Antibody Fv designs against ribosomal protein uL29

The target was large ribosomal subunit protein uL29, with the sequence: MTVLHVQEIRDMTPAEREAELDDLKTELLNARAVQAAGGAPENPGRIKELRKAIARIKTIQGEEGDLQENE

The starting Fv, numbered sequentially along each chain, was: VH: EVQLVESGGGLVQPGGSLRLSCAASGFSLRFKDIHWVRQAPGKGLEWVAVVRRSRGIINYADSVKGRFTISADTSKNTAYLQMNSLRAEDTAVYYCSRGRPLFPFALAYWGQGTLVTVSS VL: DIQMTQSPSSLSASVGDRVTITCRASQDISDSLAWYQQKPGKAPKLLIYSASTLQSGVPSRFSGSRSGTDFTLTISSLQPEDFATYYCQQSDDDLLTSTFGQGTKVEIK

This is the structural model for those sequences.
């Protein structure tokens, strides 16, 4: 279920990509907290899809030079 | 933090028009699906419309097609619902809502709603 | 159009009871089903999405399951804060459509 397409990520500004990344990381932390509390994941693919989306954004941040915003 | 704030509700006569606003903060609405969901007094929830500005994607419930128009203004980070040819059965609290990351119809974020009353 | 038939329309229960609420889809919707809780005067709150995935911050006494086109919300031990109205919601991410069930009011016995 790929809702956030690569082209949408490329169309984001660096600030928008960072905000989306923060959203997904928060979602991943929450999913891991439920799992660590002894509950079996109801959707075991959910963590995998979150990690894939995070990786995709990080890759595009590198390609677009987001981390090269000089001060 | 993600916030959605609806505005623009009020009293309007049948056949009239009204534009609702959904101001978003804590995220860019351009890359999210923004929904309108309504609830008539004492009744259940009814999904109304969705927009994803980045993909040019729009759809409506059959009950409002041809009368309502959903849109988004990315410069103001605000979605709109233009409601024309209003009827008494359109009387409801109107919520705007946003889905979870990767699950656009899993509506985790809601505004507090704005009341629209259509009455003579 | 996909219709969602939610049952019962209301139920009475005591604190500590196991409560089940069912939604039936008129056709196959895969796992595209969410559950919401709503208290009077408040916006709905997402409980479950993708049929069985618990939303963050929702207590583990809530669970969702699917058998074909039948979907069930279960509250394993009802708490005082769980008296509310519950809605199911189907969606289609390709057609960008959604339908809510008519709701189930859970009342204190």
């Amino acid at each position: 279920m790929t809702v956030l397409h690569v082209q949408e990520i490329r169309d984001m500004t660096p600030a928008e990509r960072e905000a989306e990344l923060d959203d997904l990381k928060t979602e991943l932390l929450n999913a891991r907290a439920v799992q660590a509390a002894g509950g079996a994941p109801e959707n075991p693919g959910r963590i995998k899809e979150l990690r894939k989306a995070i990786a995709r954004i990080k890759t595009i941040q590198g390609e677009e030079g987001d981390l090269q915003e000089n001060e | 933090e993600v916030q959605l704030v609806e505005s623009g509700g009020g009293l309007v006569q049948p056949g009239g028009s009204l534009r609702l606003s959904c101001a978003a903060s804590g995220f860019s609405l351009r890359f999210k699906d923004i929904h309108w969901v309504r609830q008539a007094p004492g009744k259940g929830l009814e999904w109304v419309a969705v927009v994803r500005r980045s993909r040019g994607i729009i759809n409506y419930a059959d009950s409002v097609k041809g009368r309502f128009t959903i849109s988004a203004d990315t410069s103001k980070n605000t979605a709109y619902l233009q409601m024309n040819s209003l009827r008494a059965e359109d009387t409801a609290v109107y919520y705007c809502s946003r889905g979870r990351p990767l699950f656009p119809f899993a509506l985790a974020y809601w505004g507090q709603g704005t009341l629209v009353t259509v009455s003579s | 159009d996909i219709q969602m038939t939610q049952s019962p329309s209301s139920l009475s229960a005591s604190v500590g009871d196991r409560v089940t609420i069912t939604c039936r889809a008129s056709q196959d919707i895969s796992d595209s089903l969410a559950w919401y809780q709503q208290k009077p005067g408040k916006a709905p709150k997402l409980l479950i999405y993708s049929a069985s995935t618990l939303q963050s911050g929702v207590p583990s006494r809530f669970s969702g399951s699917r058998s074909g086109t039948d979907f069930t919300l279960t509250i394993s031990s009802l708490q005082p804060e769980d008296f509310a109205t519950y809605y199911c919601q189907q969606s289609d991410d390709d057609l960008l459509t959604s339908t809510f069930g008519q709701g189930t009011k859970v009342e204190i016995k």

All structures and effects on binding described here are computed predictions, not measurements.

The first variant, heavy R55Y in CDR-H2, ranked about level with the starting design, which remained the reference. The arginine had rested against target H5 and E8. The variant could not be placed reliably, leaving the tyrosine's contacts unknown.

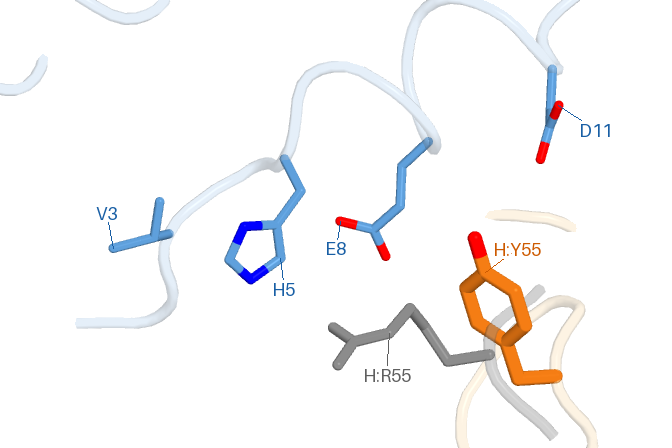
Heavy R55Y near target V3, H5, E8 and D11, with the old side chain in gray, the new one in orange and target residues in blue. Here and below, any dashes link polar atoms that lie close in one sampled model; the text goes by what most predictions agree on, which may be fewer bonds.

Heavy P101K in CDR-H3 gave a poorer predicted binder and was dropped. The proline had lain against target L24. No dependable pose emerged, but a long, charged lysine may fit badly at this nonpolar contact, despite the acidic residues nearby.

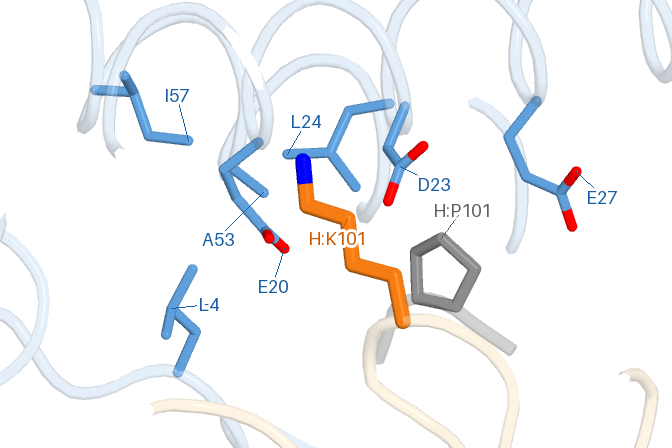
Heavy P101K laid onto the earlier pose, near target E20, D23, L24 and E27.

Heavy F31R in CDR-H1 was expected to reduce affinity and was not kept. The phenylalanine had covered target E8, D11, M12 and E16. The arginine's position was uncertain, so it is only an inference that a ring against M12 and its neighbors was worth more than a complementary charge.

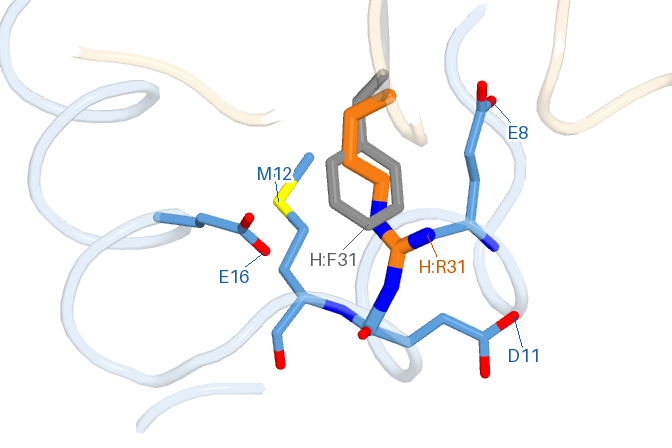
Heavy F31R beside target E8, D11, M12 and E16.

The double replacement heavy F31K/R100H also ranked worse and was discarded. It removed both that ring and the CDR-H3 arginine that formed a salt bridge with target E27. The model gave no clear pose, and neither replacement can be blamed alone, although the result was consistent with position 31 disfavoring a basic side chain.

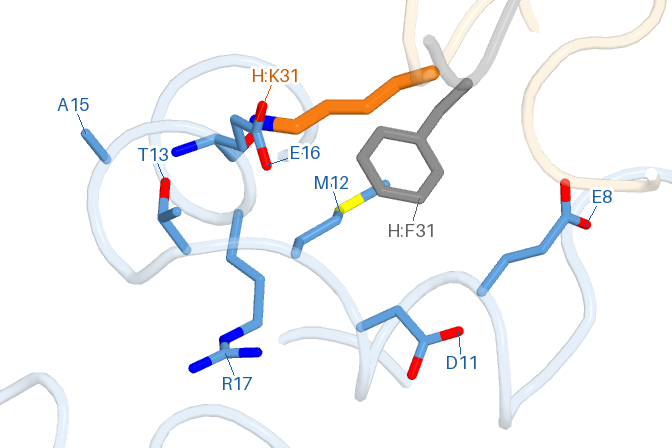
Heavy F31K laid onto the earlier pose, near target E8, D11, M12 and E16.

With heavy S28Q in CDR-H1, predicted affinity was essentially unchanged, and the reference stayed. The serine had only grazed target E16. Whether the longer glutamine reached it any better was unclear, because the pose was uncertain.

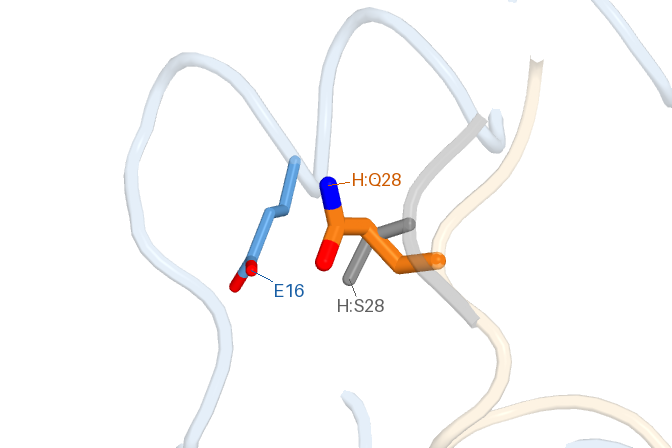
Heavy S28Q beside target E16.

Heavy F31Y ranked about the same as the reference and was not adopted. The tyrosine still lay against target E8 and M12 and made a hydrogen bond to the D11 backbone, but the contact with E16 disappeared, as did one between light T53 and target R46. Set beside the arginine and lysine variants, this suggested that the aromatic ring was what mattered.

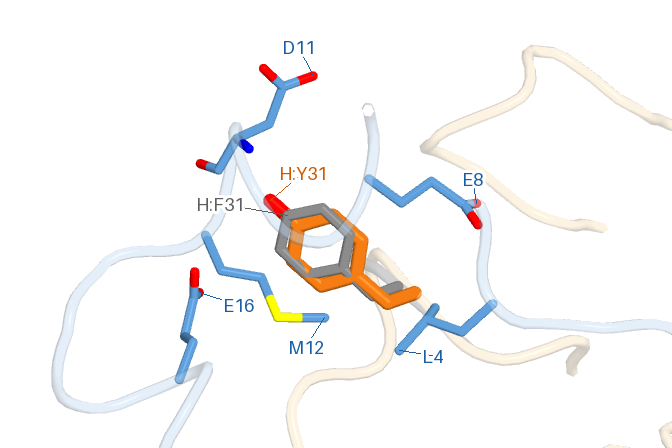
Heavy F31Y among target L4, E8, D11, M12 and E16.

Heavy L102K in CDR-H3 was a poorer predicted binder, so leucine was retained. It had nestled against target L24, L50 and A53, a hydrophobic patch. The variant had no reliable pose, but burying a charged amine there would probably be costly.

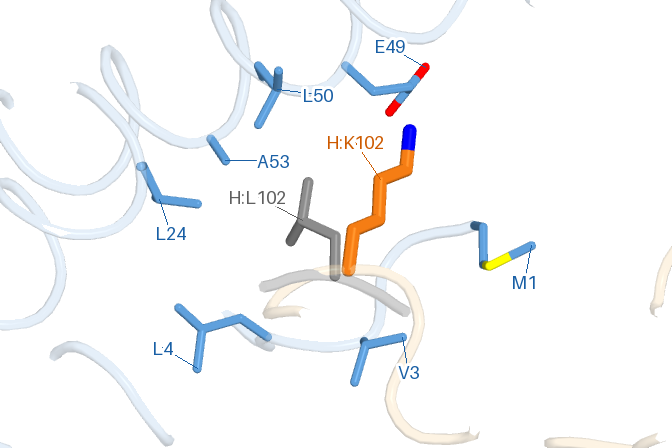
Heavy L102K laid onto the earlier pose, near target L24, E49, L50 and A53.

Heavy P101E made little difference to the ranking and was not carried forward. The glutamate preserved the proline's contact with target L24 and added one with D23, while bringing its negative charge close to E20 and D23. Extra packing may have offset the repulsion. The contacts did not explain why glutamate was tolerated here when lysine was not.

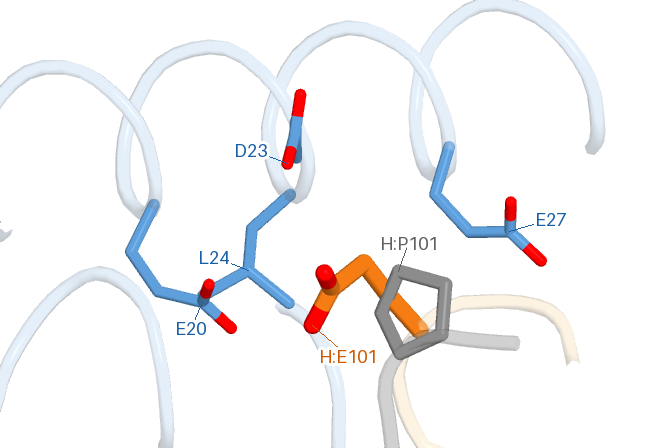
Heavy P101E beside target E20, D23, L24 and E27.

Heavy R52K in CDR-H2 left predicted affinity about where it was, and arginine stayed. Lysine maintained the salt bridge with target E8, so either positive group appeared adequate in this setting. New contacts from heavy S54 to target E8, heavy P101 to target D23 and light T53 to target E42 brought no net gain.

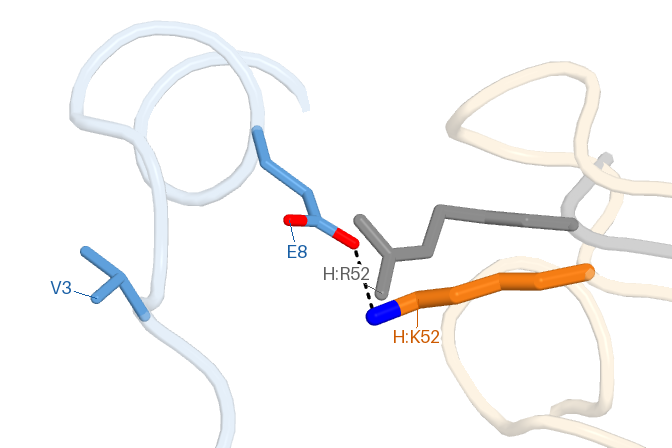
Heavy R52K near target V3 and E8.

Heavy R100Y ranked alongside the reference without displacing it. Tyrosine stayed against target E27, giving up the salt bridge but also removing a positive charge close to target R46, and these effects may have canceled. Light Y49 and S56 formed new hydrogen bonds to target N30, while light T53 lost touch with R46.

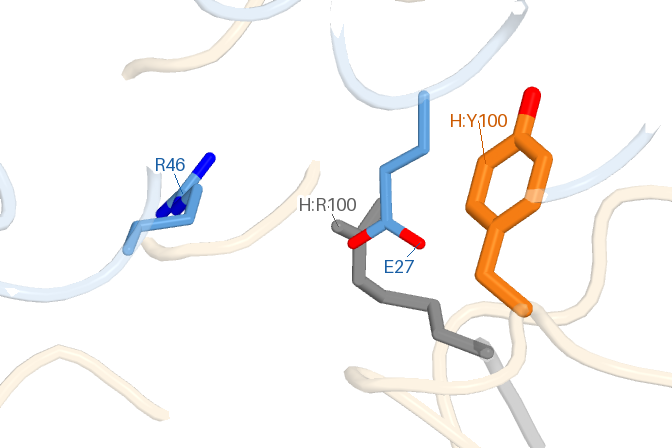
Heavy R100Y near target E27 and R46.

Light Y49V, a framework replacement, was expected to enhance affinity greatly and became the reference. The tyrosine had leaned on target R46 and hydrogen-bonded to it, whereas valine made no lasting target contact. Instead, the backbone of heavy P101 formed a hydrogen bond to R46. Heavy P101 also reached target D23, and heavy S54 settled against target E8, while the contacts of heavy F103 with target M1 and light T53 with target R46 were lost. Removing the bulky ring plausibly freed R46 to engage CDR-H3, so a residue with seemingly useful contacts may have obstructed a better arrangement.

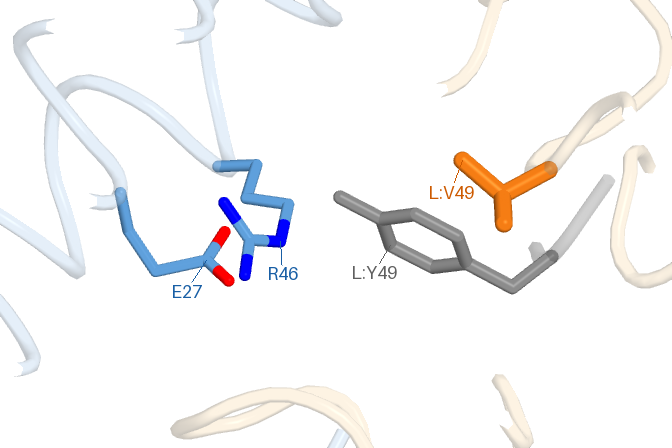
Light Y49V near target E27 and R46.

Heavy R30N combined with light S30G, both in the first CDRs, gave a better predicted binder and became the next reference. Heavy R30 had formed a salt bridge with target E16 and a hydrogen bond to the D11 backbone, and asparagine kept neither. Light position 30 had no steady target contact before or after. Elsewhere, heavy L102 came to rest against target R46, and the charge of heavy R100 was no longer close to it, although heavy R55 lost a hydrogen bond to target H5 and heavy P101 left target D23. A better fit around R46 may explain the gain, but neither replacement was tested alone.

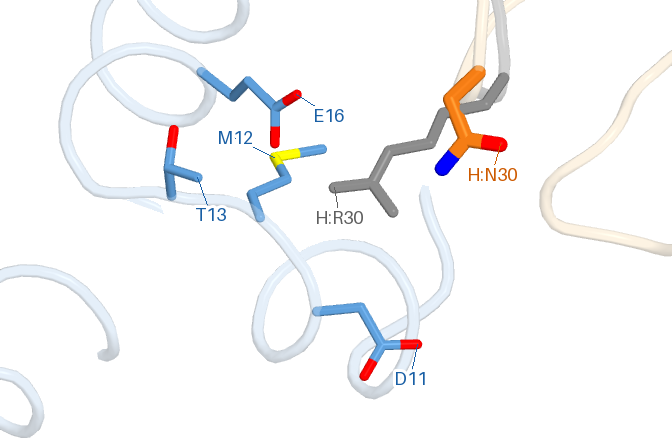
Heavy R30N near target D11, M12, T13 and E16.

Heavy N30R with light T97L in CDR-L3 ranked worse and was not kept. The restored arginine recovered its bonds to target D11 and E16, while light position 97 stayed out of contact. Heavy P101 and P104 gained contacts with target D23 and T2, respectively, but heavy L102 left target R46 and heavy R55 lost its hydrogen bonds to the target T2 and V3 backbone. Arginine at heavy position 30 may hold the Fv in a less favorable position, though the light replacement could also have contributed.

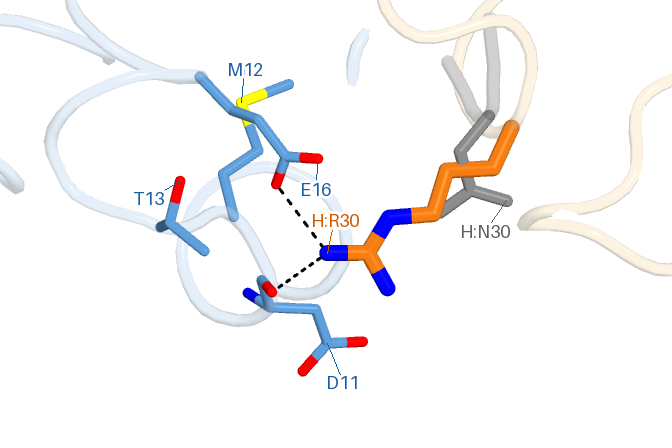
Heavy N30R near target D11, M12, T13 and E16.

Heavy R52K paired with light D93N in CDR-L3 was expected to reduce affinity, and the reference stood. By now heavy R52 both paired with target E8 and hydrogen-bonded to the V3 backbone, and lysine kept only the salt bridge. Light D93 had just brushed target M1, and asparagine made no stable contact. Heavy R55 traded its V3 hydrogen bond and E8 salt bridge for a hydrogen bond to target H5, heavy P101 shifted from target L24 to D23, and heavy R100 again approached target R46. Arginine's branched group, able to bind several partners, may have mattered more than when R52K was tried alone, but light D93N could not be ruled out as the cause.

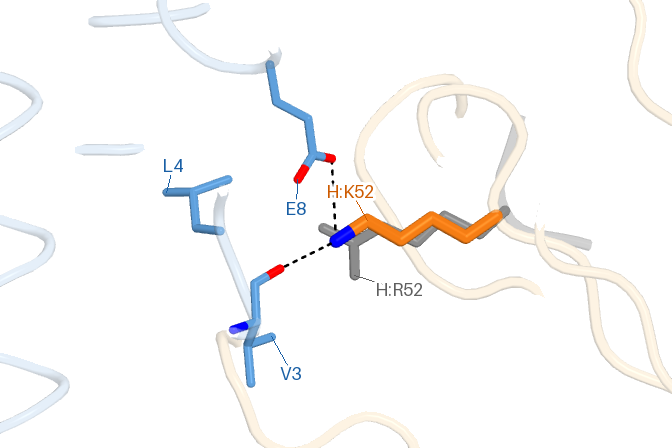
Heavy R52K near target V3, L4 and E8.

Heavy F103Y in CDR-H3 ranked better and was adopted. The phenylalanine, originally against target M1, now lay on target E42 and R46. Tyrosine preserved that packing and added a hydrogen bond to E42, which probably accounted for the improvement, since a hydroxyl suits a ring whose edge meets a carboxylate.

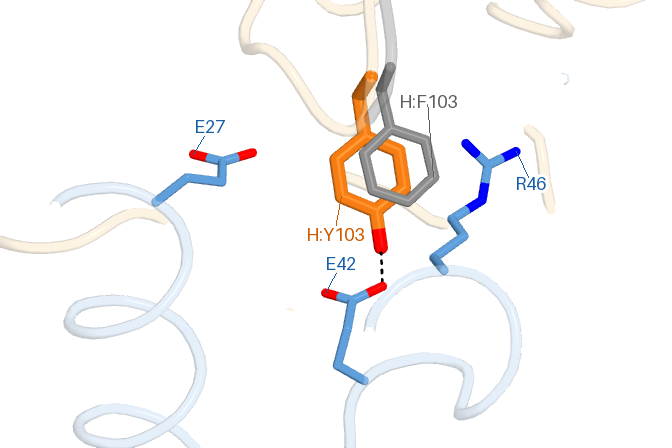
Heavy F103Y beside target E27, E42 and R46.

That variant, carrying heavy R30N/F103Y and light S30G/Y49V, was the best overall. It was a far better predicted binder than the start, with a moderately confident modelled interface. Its sequence was: VH: EVQLVESGGGLVQPGGSLRLSCAASGFSLNFKDIHWVRQAPGKGLEWVAVVRRSRGIINYADSVKGRFTISADTSKNTAYLQMNSLRAEDTAVYYCSRGRPLYPFALAYWGQGTLVTVSS VL: DIQMTQSPSSLSASVGDRVTITCRASQDIGDSLAWYQQKPGKAPKLLIVSASTLQSGVPSRFSGSRSGTDFTLTISSLQPEDFATYYCQQSDDDLLTSTFGQGTKVEIK

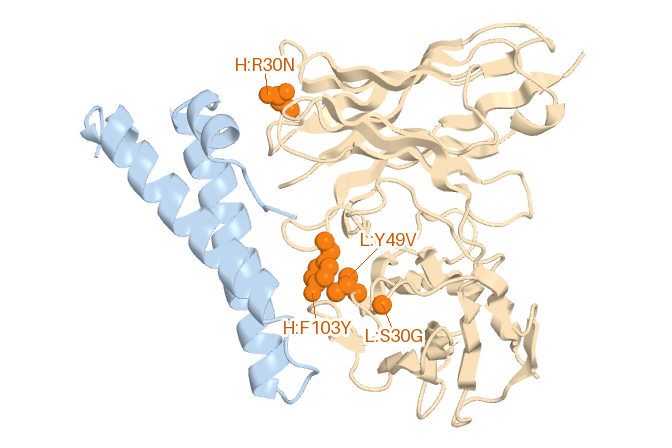
The final complex, with the target in pale blue, the binder in pale orange and the side chains that differ from the start as orange spheres.

Against this target, the predictions favored an interface carried mainly by the heavy chain. Near the target's N-terminus, they favored an aromatic ring at heavy 31 against E8, D11 and M12, with heavy R52, S54 and R55 gathered around E8 and both arginines bonding to the nearby backbone. Heavy K32 and R98 supplied salt bridges to the acidic patch at target E20 and D23, and heavy R100 paired with E27, although tyrosine was tolerated there. In CDR-H3, the preferred residues were heavy P101 against target L24, a hydrophobic L102 against target L50 and R46, and Y103 reaching target E42. The largest predicted gain came from a smaller side chain at light 49, which apparently left target R46 available to that loop.

The predictions disfavored basic side chains at heavy 31, 101 and 102, however acidic the surrounding surface, and the bulky tyrosine at light 49. More tentatively, because the evidence came from paired replacements, they favored asparagine over arginine at heavy 30 and keeping arginine at heavy 52.